Mutating a nanobody against the Burkholderiaceae protease inhibitor Inh

This site on the Burkholderiaceae protease inhibitor Inh posed a problem of mixed chemistry. Acidic, basic and hydrophobic side chains sat close together across its strands and loops, and a binder would have to compensate any polar group it stripped of water. Every structure and binding effect described here was computed, and none was measured.

The target sequence: MKILKSIPLGCALIVFSHSVGAFSHSFNGEWDWRDAPISRTFSVDLKQHGRKLRGQYCAVAQNGNRVDCDDEENSNIEGDIDAAGQSATVSFSSFFGAKNGKAKIKMSDGRLIWHIIKNPTGGEFYAPSDAILDRH

The starting nanobody: EVQVVESGGGLVQPGGSLRLSCAASGFTSSWRLILMGWYRQAPGNQHERVAIIDRVGRTDYPDSVKGRFTISRDNAKNTGYLQMNSLKSEDTAVYYCAALIRGSGGVYYWGQGTQVTVSS

Backbone model:
């Protein structure tokens, strides 16, 4: 029966639906806090792979006297993107020895919203409590 | 290796203008150039910051040069500029470019300095 038209419909549909929505990489890239106070900068570089989010921030304070940044290969942000694909809860550390921070990262209107849920401890940190970042 | 090189210094009369350039190299992405600044030192004085610019183009100046000096940067070339207008004899100094690069551990990279002399 050639089934003629059973255009391996499952296959074609699976291919099209599989490749796109769940892994759009909307968090990927470099993000800048353009409205930071004049003495500070904050930026994040994020890599999204499936629902995993990794990256690092660079937080500079006091006109460059506090540089909470590290080598570009060293992640200090790691977490999971939620099922809806619009937010992630991440763990983070500072480059001044603070550990076990938690932050929420949300995508809203093409901007990245950063909010610290739990301050890291055991050292200093210069990531802001709240920031709205634009794609670089 | 990261390098910072200044150019554009020279002798100019009071009221004149000069444009200094600062080329930064030795890193793979302009995103890593966090801050670029210009500093000056006259004999017997401490270094004075005269301009700073961040990755998104925000600038800061001390009152001594505000309105006369303008810092800018071209991220595609990793190059910064200091436009100095309405120069005064008090602006005579060696001018240094400094760059803060992500991953440097907070260490600024300094150029060799370029002399600016404002004299009749």
């Amino acid at each position: 029966m050639k089934i003629l038209k059973s255009i391996p419909l499952g296959c074609a549909l699976i291919v099209f639906s599989h490749s796109v929505g769940a892994f759009s990489h909307s968090f990927n890239g470099e993000w800048d806090w353009r409205d930071a106070p004049i003495s500070r900068t904050f930026s994040v570089d994020l890599k999204q792979h499936g629902r995993k989010l990794r990256g690092q921030y660079c937080a500079v304070a006091q006109n460059g006297n506090r540089v909470d940044c590290d080598d570009e290969e060293n992640s200090n942000i790691e977490g999971d993107i939620d099922a809806a694909g619009q937010s992630a809860t991440v763990s983070f550390s500072s480059f001044f020895g603070a550990k076990n921070g938690k932050a929420k990262i949300k995508m809203s209107d093409g901007r990245l919203i950063w909010h610290i849920i739990k301050n890291p401890t055991g050292g200093e940190f210069y990531a802001p409590s709240d920031a709205i970042l634009d794609r670089h | 290796e990261v390098q910072v090189v200044e150019s554009g210094g020279g002798l100019v009369q009071p009221g004149g203008s000069l444009r200094l350039s600062c080329a930064a190299s030795g890193f793979t992405s302009s995103w890593r150039l966090i801050l670029m600044g210009w500093y000056r030192q006259a004999p017997g004085n401490q270094h004075e910051r005269v301009a700073i610019i961040d990755r998104v183009g925000r600038t800061d100046y001390p009152d001594s040069v505000k309105g006369r000096f303008t810092i800018s940067r071209d991220n595609a070339k990793n190059t910064g500029y200091l436009q100095m207008n309405s120069l005064k004899s008090e602006d005579t100094a060696v001018y240094y470019c400094a760059a803060l690069i992500r991953g440097s551990g907070g260490v600024y990279y300094w150029g060799q300095g370029t002399q600016v002399t404002v004299s009749s």

Numbering is sequential along each chain, with no antibody scheme. Each step mutated the incumbent, the best design up to that point.

Step 1 changed Arg32 to Gly and Asp54 to Thr, which by the model's reckoning gave a weaker binder. Arg32 in CDR1 had formed a salt bridge with target Glu72, while Asp54 in CDR2 only grazed target Thr41. The variant could not be placed reliably. The missing salt bridge was a plausible cause, but neither mutation was tested alone.

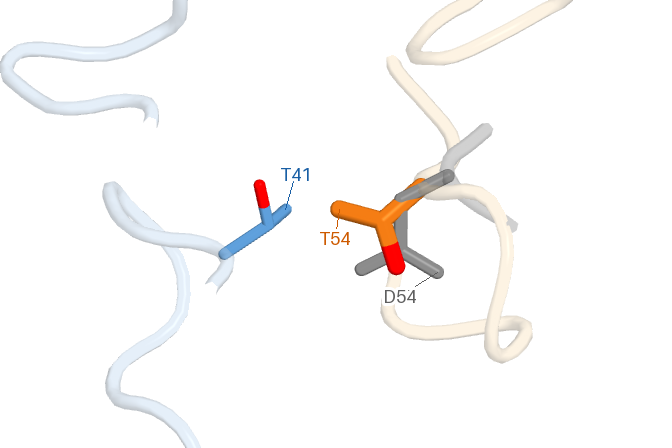
Asp54 to Thr beside target Thr41, with the old side chain gray, the new one orange and the target blue. Each close-up shows one of several predicted models, with close polar atoms joined by dashes; some don't hold up in repeat predictions, and the text doesn't count them.

Step 2, Trp31 to Glu, was predicted to weaken binding. The CDR1 indole had rested against target Glu30 and His136, and no dependable pose emerged without it. Losing that broad ring probably cost packing, and a carboxylate near Glu30 may have added repulsion.

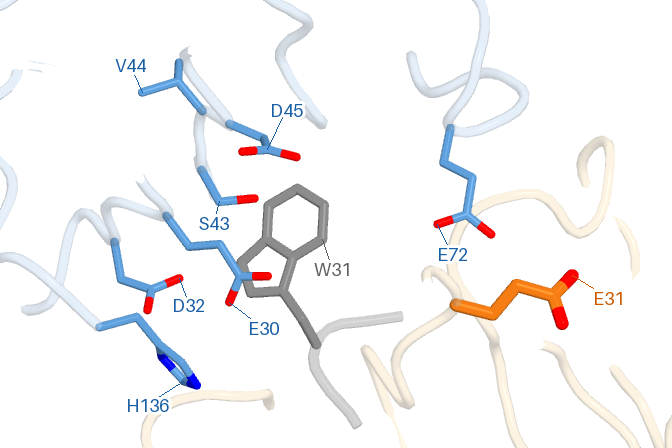
Trp31 to Glu, laid onto the earlier pose, near target Glu30, Asp45 and His136.

Modeled in step 3 were Trp31 to Leu and Arg102 to Phe, which appeared to impair binding. Arg102 in CDR3 had hydrogen-bonded to the side chain and backbone of target Gln56 and lain against Gln56 and Cys58. Phenylalanine could not supply those bonds, and leucine offered less surface than tryptophan. Either might have mattered, though the new pose was uncertain.

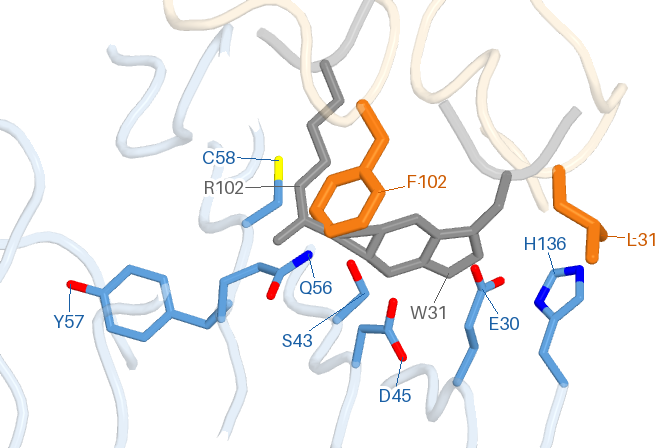
Trp31 to Leu and Arg102 to Phe, with target Glu30, Gln56, Cys58 and His136.

Step 4 combined Trp31 to Lys with Asp54 to His, and the model judged it a weaker binder. Lysine might in principle have paired with target Glu30, but no convincing complex formed. Acidic, aliphatic and basic replacements had now all accompanied losses, suggesting that the indole itself mattered, although only glutamate was tested alone.

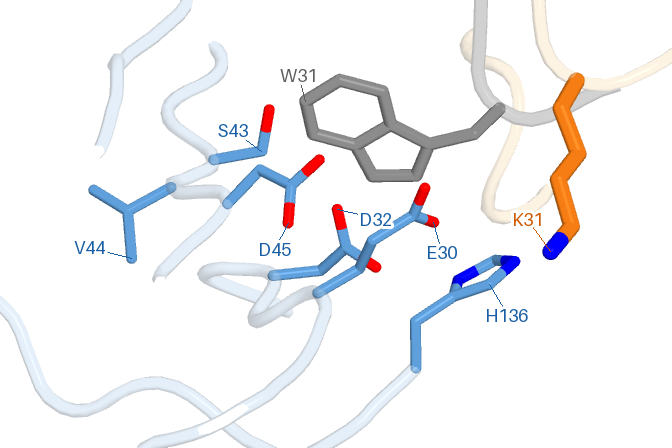
Trp31 to Lys near target Glu30, Asp32 and His136.

In step 5, Ile34 to Phe with Arg58 to Trp weakened predicted binding. Ile34 in CDR1 had brushed target Thr41, Cys58 and Val60, while Arg58 in CDR2 hydrogen-bonded to the backbone of target Ala36 and Arg40. The variant's placement was unresolved, but a rigid indole seemed a poor substitute for a guanidinium able to span backbone carbonyls.

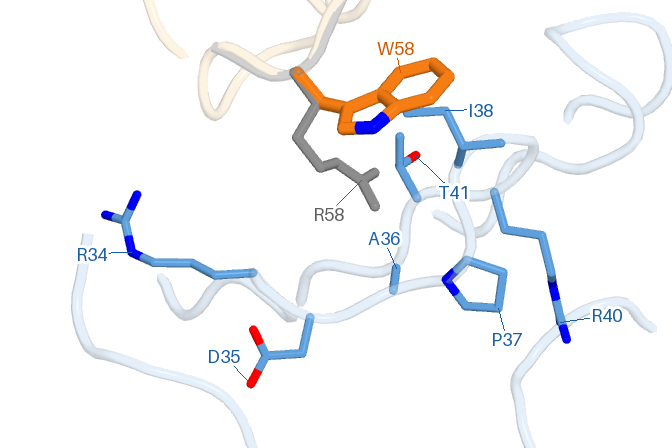
Arg58 to Trp, laid onto the earlier pose, beside target Ala36, Pro37 and Arg40.

Step 6 modeled Arg102 to Tyr and Gly103 to Lys, and binding appeared to suffer. Gly103 had lightly touched target Asp70 and Asp71, so lysine looked electrostatically reasonable, yet no reliable pose resulted. Losing arginine's bonds to target Gln56, or glycine's backbone freedom, may have outweighed any attraction. The starting design remained the incumbent.

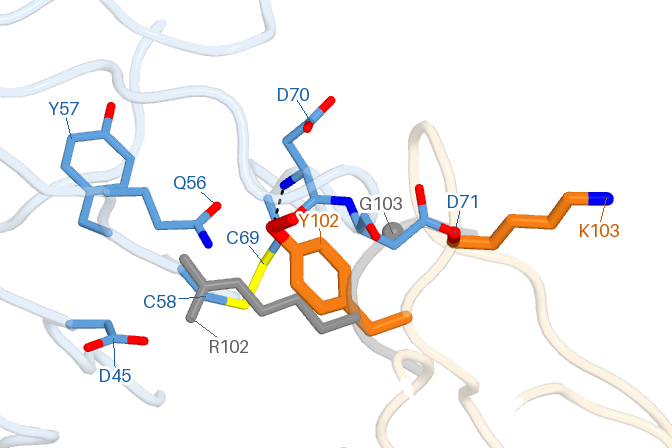
Arg102 to Tyr and Gly103 to Lys, with target Gln56, Cys58, Asp70 and Asp71.

Step 7 changed Ser30 to Arg and Gly106 to Pro, producing a stronger binder by the model's reckoning. Ser30 had lacked a steady partner, whereas arginine just reached target Glu72 and Glu73. In CDR3, Gly106 had skimmed target Val67, whereas proline packed against Val67, Cys69 and Asp70. Binder Arg32 also gained salt bridges to target Glu30 and Asp45. Charge matching, added packing and a stiffer loop could each have helped. Both mutations were carried forward.

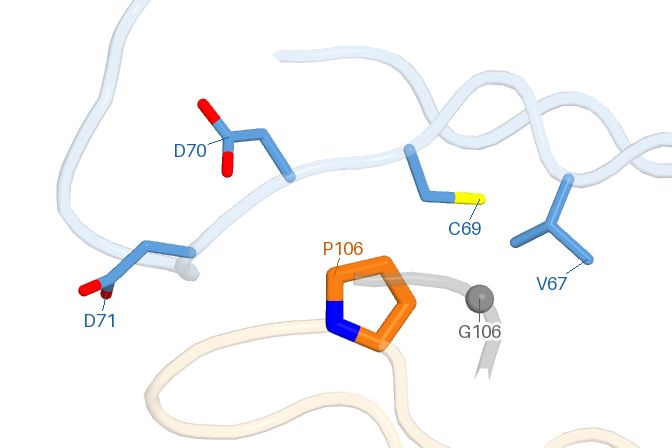
Gly106 to Pro, with the earlier binder laid onto the variant's pose, near target Val67, Cys69 and Asp70.

Step 8, Leu35 to Gln with Val56 to Arg, was predicted to weaken binding greatly. Leu35 had made glancing contact with target Val60 and Gly64, and Val56 in CDR2 had sat against target Asp32 and Arg34. With no trustworthy pose, I could only suspect that arginine was unwelcome beside Arg34 or that glutamine disturbed a nonpolar spot.

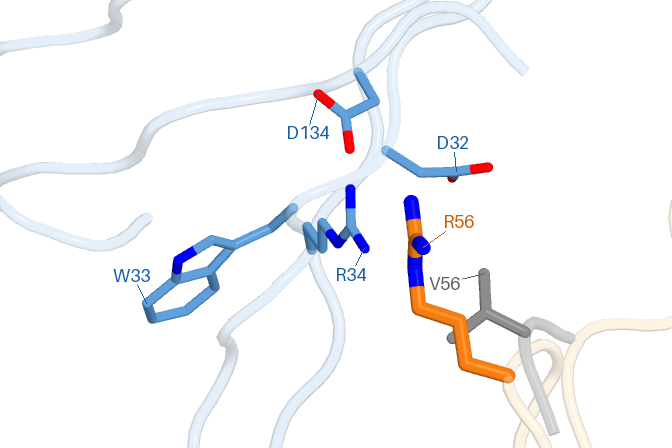
Val56 to Arg near target Asp32, Trp33 and Arg34.

Modeled in step 9 were Arg102 to Ser and Tyr108 to Phe, which appeared to impair binding severely. Serine was probably too short to reach target Gln56 and Cys58 as arginine had. Phenylalanine lacked the hydroxyl that presumably made Tyr108's hydrogen bond to the backbone of target Gly64. This CDR3 variant found no clear position on the target.

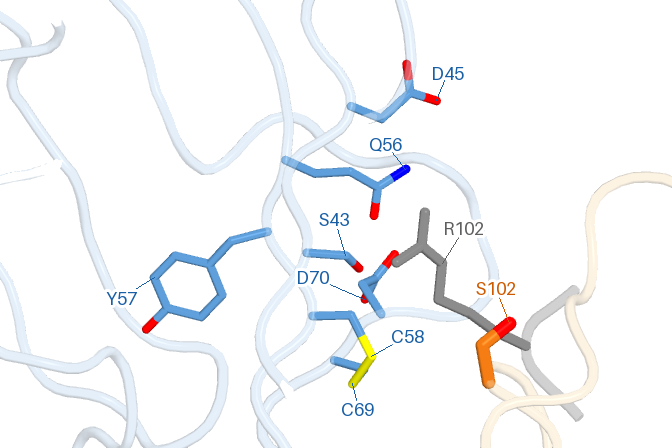
Arg102 to Ser near target Ser43, Gln56 and Cys58.

Step 10 changed Val56 to Asn, which the model rated about as good a binder as the incumbent. Asparagine kept the packing against target Arg34 but not Asp32, while binder Arg58 gained a hydrogen bond to the backbone of target Pro37. These changes may have offset each other, and valine stayed.

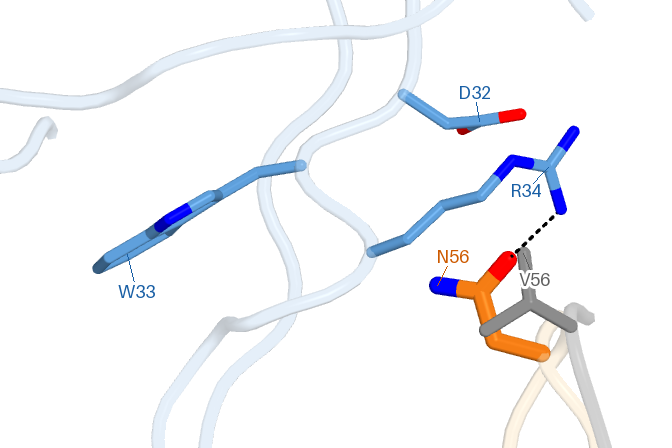
Val56 to Asn beside target Asp32, Trp33 and Arg34.

In step 11, Arg58 to Tyr with Tyr108 to Val sharply weakened predicted binding. Both original residues had hydrogen-bonded to target backbone, Arg58 at Ala36 and Arg40, and Tyr108 at Gly64. No dependable complex emerged, plausibly because CDR2 and CDR3 lost footholds together.

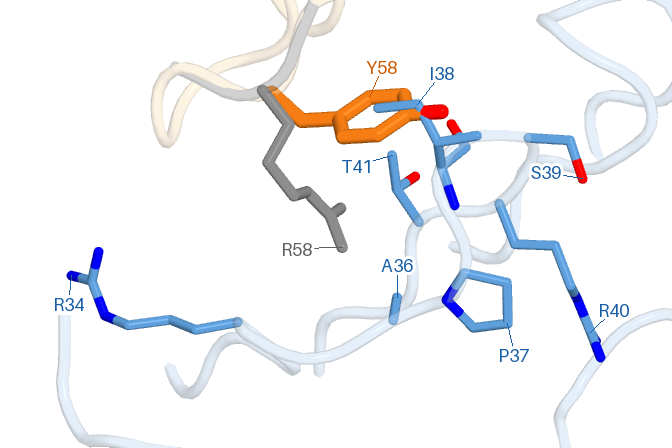
Arg58 to Tyr, laid onto the earlier pose, near target Ala36, Pro37 and Arg40.

Step 12 modeled Ile52 to Glu and Leu100 to Trp, and binding appeared far poorer. Ile52 in CDR2 had packed against target Asn63, and Leu100 in CDR3 against target Val67. A buried charge or an oversized ring could have spoiled that fit, but the pose was too uncertain to say.

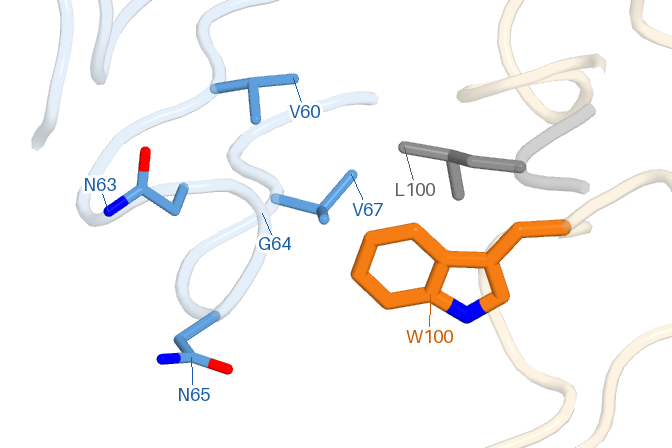
Leu100 to Trp near target Val60, Asn63 and Val67.

Step 13 changed Arg55 to Ala, which by the model's reckoning made a stronger binder. Arg55 in CDR2 had formed salt bridges with target Glu30 and Asp32, whereas alanine made no lasting contact. Elsewhere, binder Trp31 gained a hydrogen bond to target Glu72, binder Arg32 exchanged its bridges to target Asp45 and Glu72 for packing against His136, and binder Arg102 moved a hydrogen bond from target Gln56 to Ser43. Removing the long side chain may have let the interface settle in a way worth more than the salt bridges. Ala55 joined the incumbent.

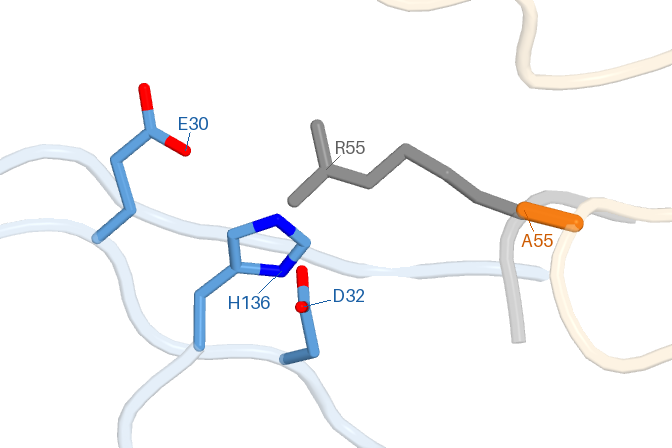
Arg55 to Ala near target Glu30, Asp32 and His136.

Step 14, Val56 to Asn again, was predicted to strengthen binding. Valine by now only grazed target Arg34, whereas asparagine packed against it and hydrogen-bonded both to it and to the backbone of target Trp33. The same mutation had been roughly neutral beside Arg55, so its value apparently depended on its neighbor. Asn56 was kept.

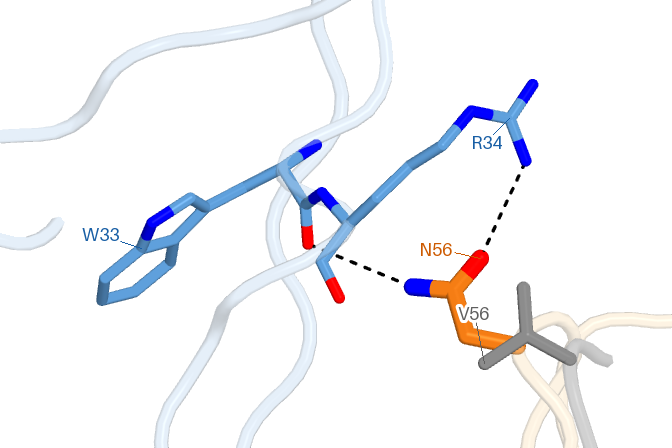
Val56 to Asn beside target Trp33 and Arg34.

Modeled in step 15 were Ala55 to Ser and Val107 to Gln, which appeared to enhance binding. Serine picked up a faint contact with target Thr41, position 107 in CDR3 had no steady partner before or after, and binder Arg58 stopped packing against target Ala36. These contacts did not explain the gain. Both mutations entered the incumbent.

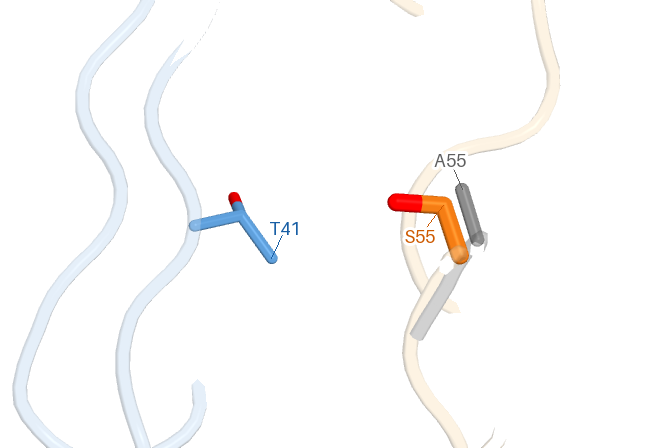
Ala55 to Ser beside target Thr41.

Step 16 reverted Asn56 to Val, and the model judged it a weaker binder. Both residues packed against target Arg34, and asparagine's earlier hydrogen bonds were no longer evident in the incumbent. Binder Asp60 shifted its packing from target Asn63 to Ile38, while binder Arg49 and Arg58 came to rest on target Asn63 and Ala36, respectively. A polar amide may have suited this spot, though the contacts gave no clear reason. Asn56 stayed.

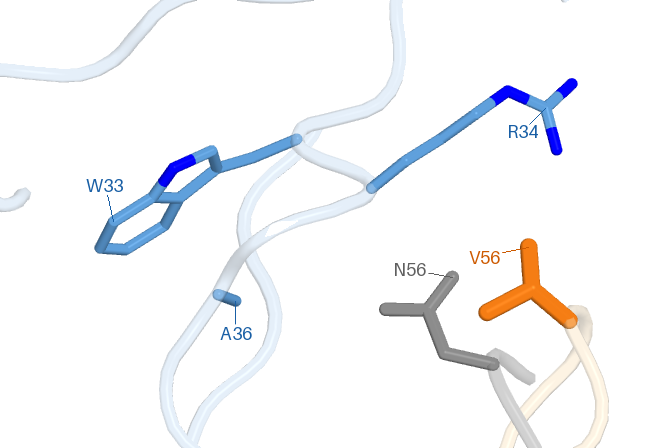
Asn56 to Val near target Trp33, Arg34 and Ala36.

In step 17, Arg102 to Leu with Ser104 to Lys greatly weakened predicted binding. Leucine still lay against target Cys58 but lost arginine's hydrogen bonds to target Ser43 and the Gln56 backbone. Serine had brushed target Asp71, and lysine merely brushed Asp71 and Glu72. Binder Trp31 lost its hold on target Glu72, and binder Arg32 traded target His136 for a hydrogen bond to Ser43. Added packing by binder Asp60 and Pro106 did not compensate. As with the other Arg102 variants, the polar head seemed important, though a second mutation clouded the inference.

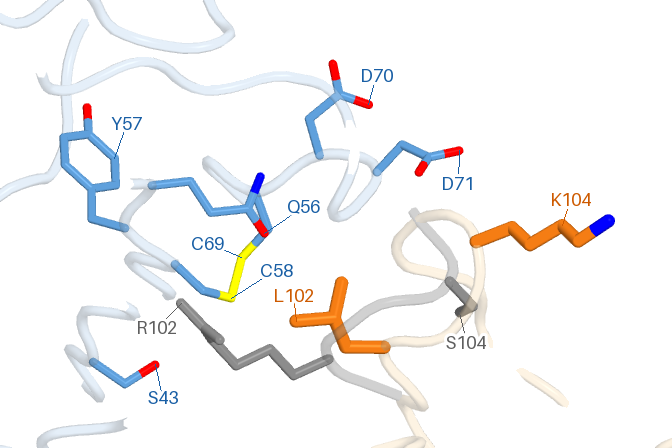
Arg102 to Leu and Ser104 to Lys, with target Ser43, Gln56, Cys58 and Asp71.

Step 18 modeled Leu100 to His, which appeared to damage binding severely. Leucine had packed against target Val67, and the variant had no reliable pose. This single mutation suggested that the spot favored an aliphatic side chain over a polar ring, and the earlier tryptophan variant fitted that preference too.

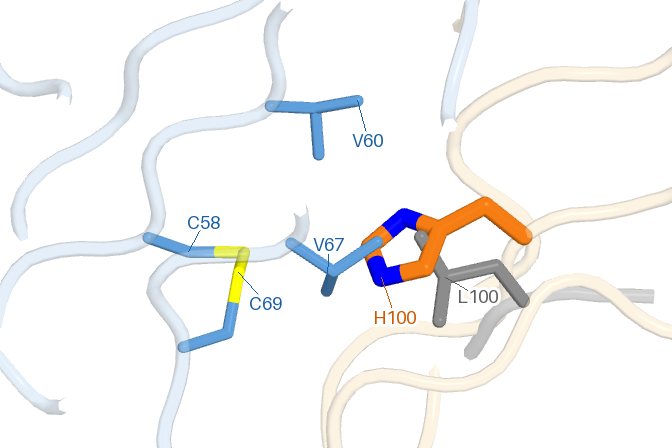
Leu100 to His near target Cys58, Val60, Val67 and Cys69.

The best design overall came from step 15 and was predicted to bind far better than the start, with a confidently modeled interface. It carried Ser30 to Arg, Arg55 to Ser, Val56 to Asn, Gly106 to Pro and Val107 to Gln.

Its sequence: EVQVVESGGGLVQPGGSLRLSCAASGFTSRWRLILMGWYRQAPGNQHERVAIIDSNGRTDYPDSVKGRFTISRDNAKNTGYLQMNSLKSEDTAVYYCAALIRGSGPQYYWGQGTQVTVSS

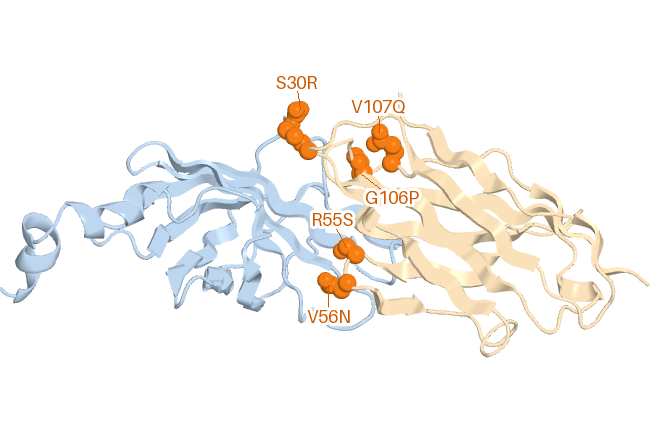
The final complex, with the target pale blue, the binder pale orange and side chains that differ from the start as orange spheres.

The predictions favored a basic and aromatic CDR1, with Arg30 and Trp31 on target Glu72 and Arg32 on target Glu30 and His136. They favored long hydrogen-bond donors elsewhere: Arg58 for the target backbone at Ala36, Pro37 and Arg40, Arg102 for target Ser43 and the Gln56 backbone, and Tyr108 for the backbone of target Gly64, although these were only ever mutated alongside other residues. Target Val67 was best served by aliphatic Leu100, accompanied by Pro106 and Tyr108. In CDR2, the preference was for a small residue at 55 beside asparagine at 56, with Ile52 and Asp60 against target Asn63.

The clearest things to avoid in these models were an acid at binder position 31, histidine at 100 and arginine at 55, despite its salt bridges. Every variant that replaced Trp31, Arg58, Leu100, Arg102 or Tyr108 was predicted to bind more weakly, so the predictions favored leaving those side chains in place.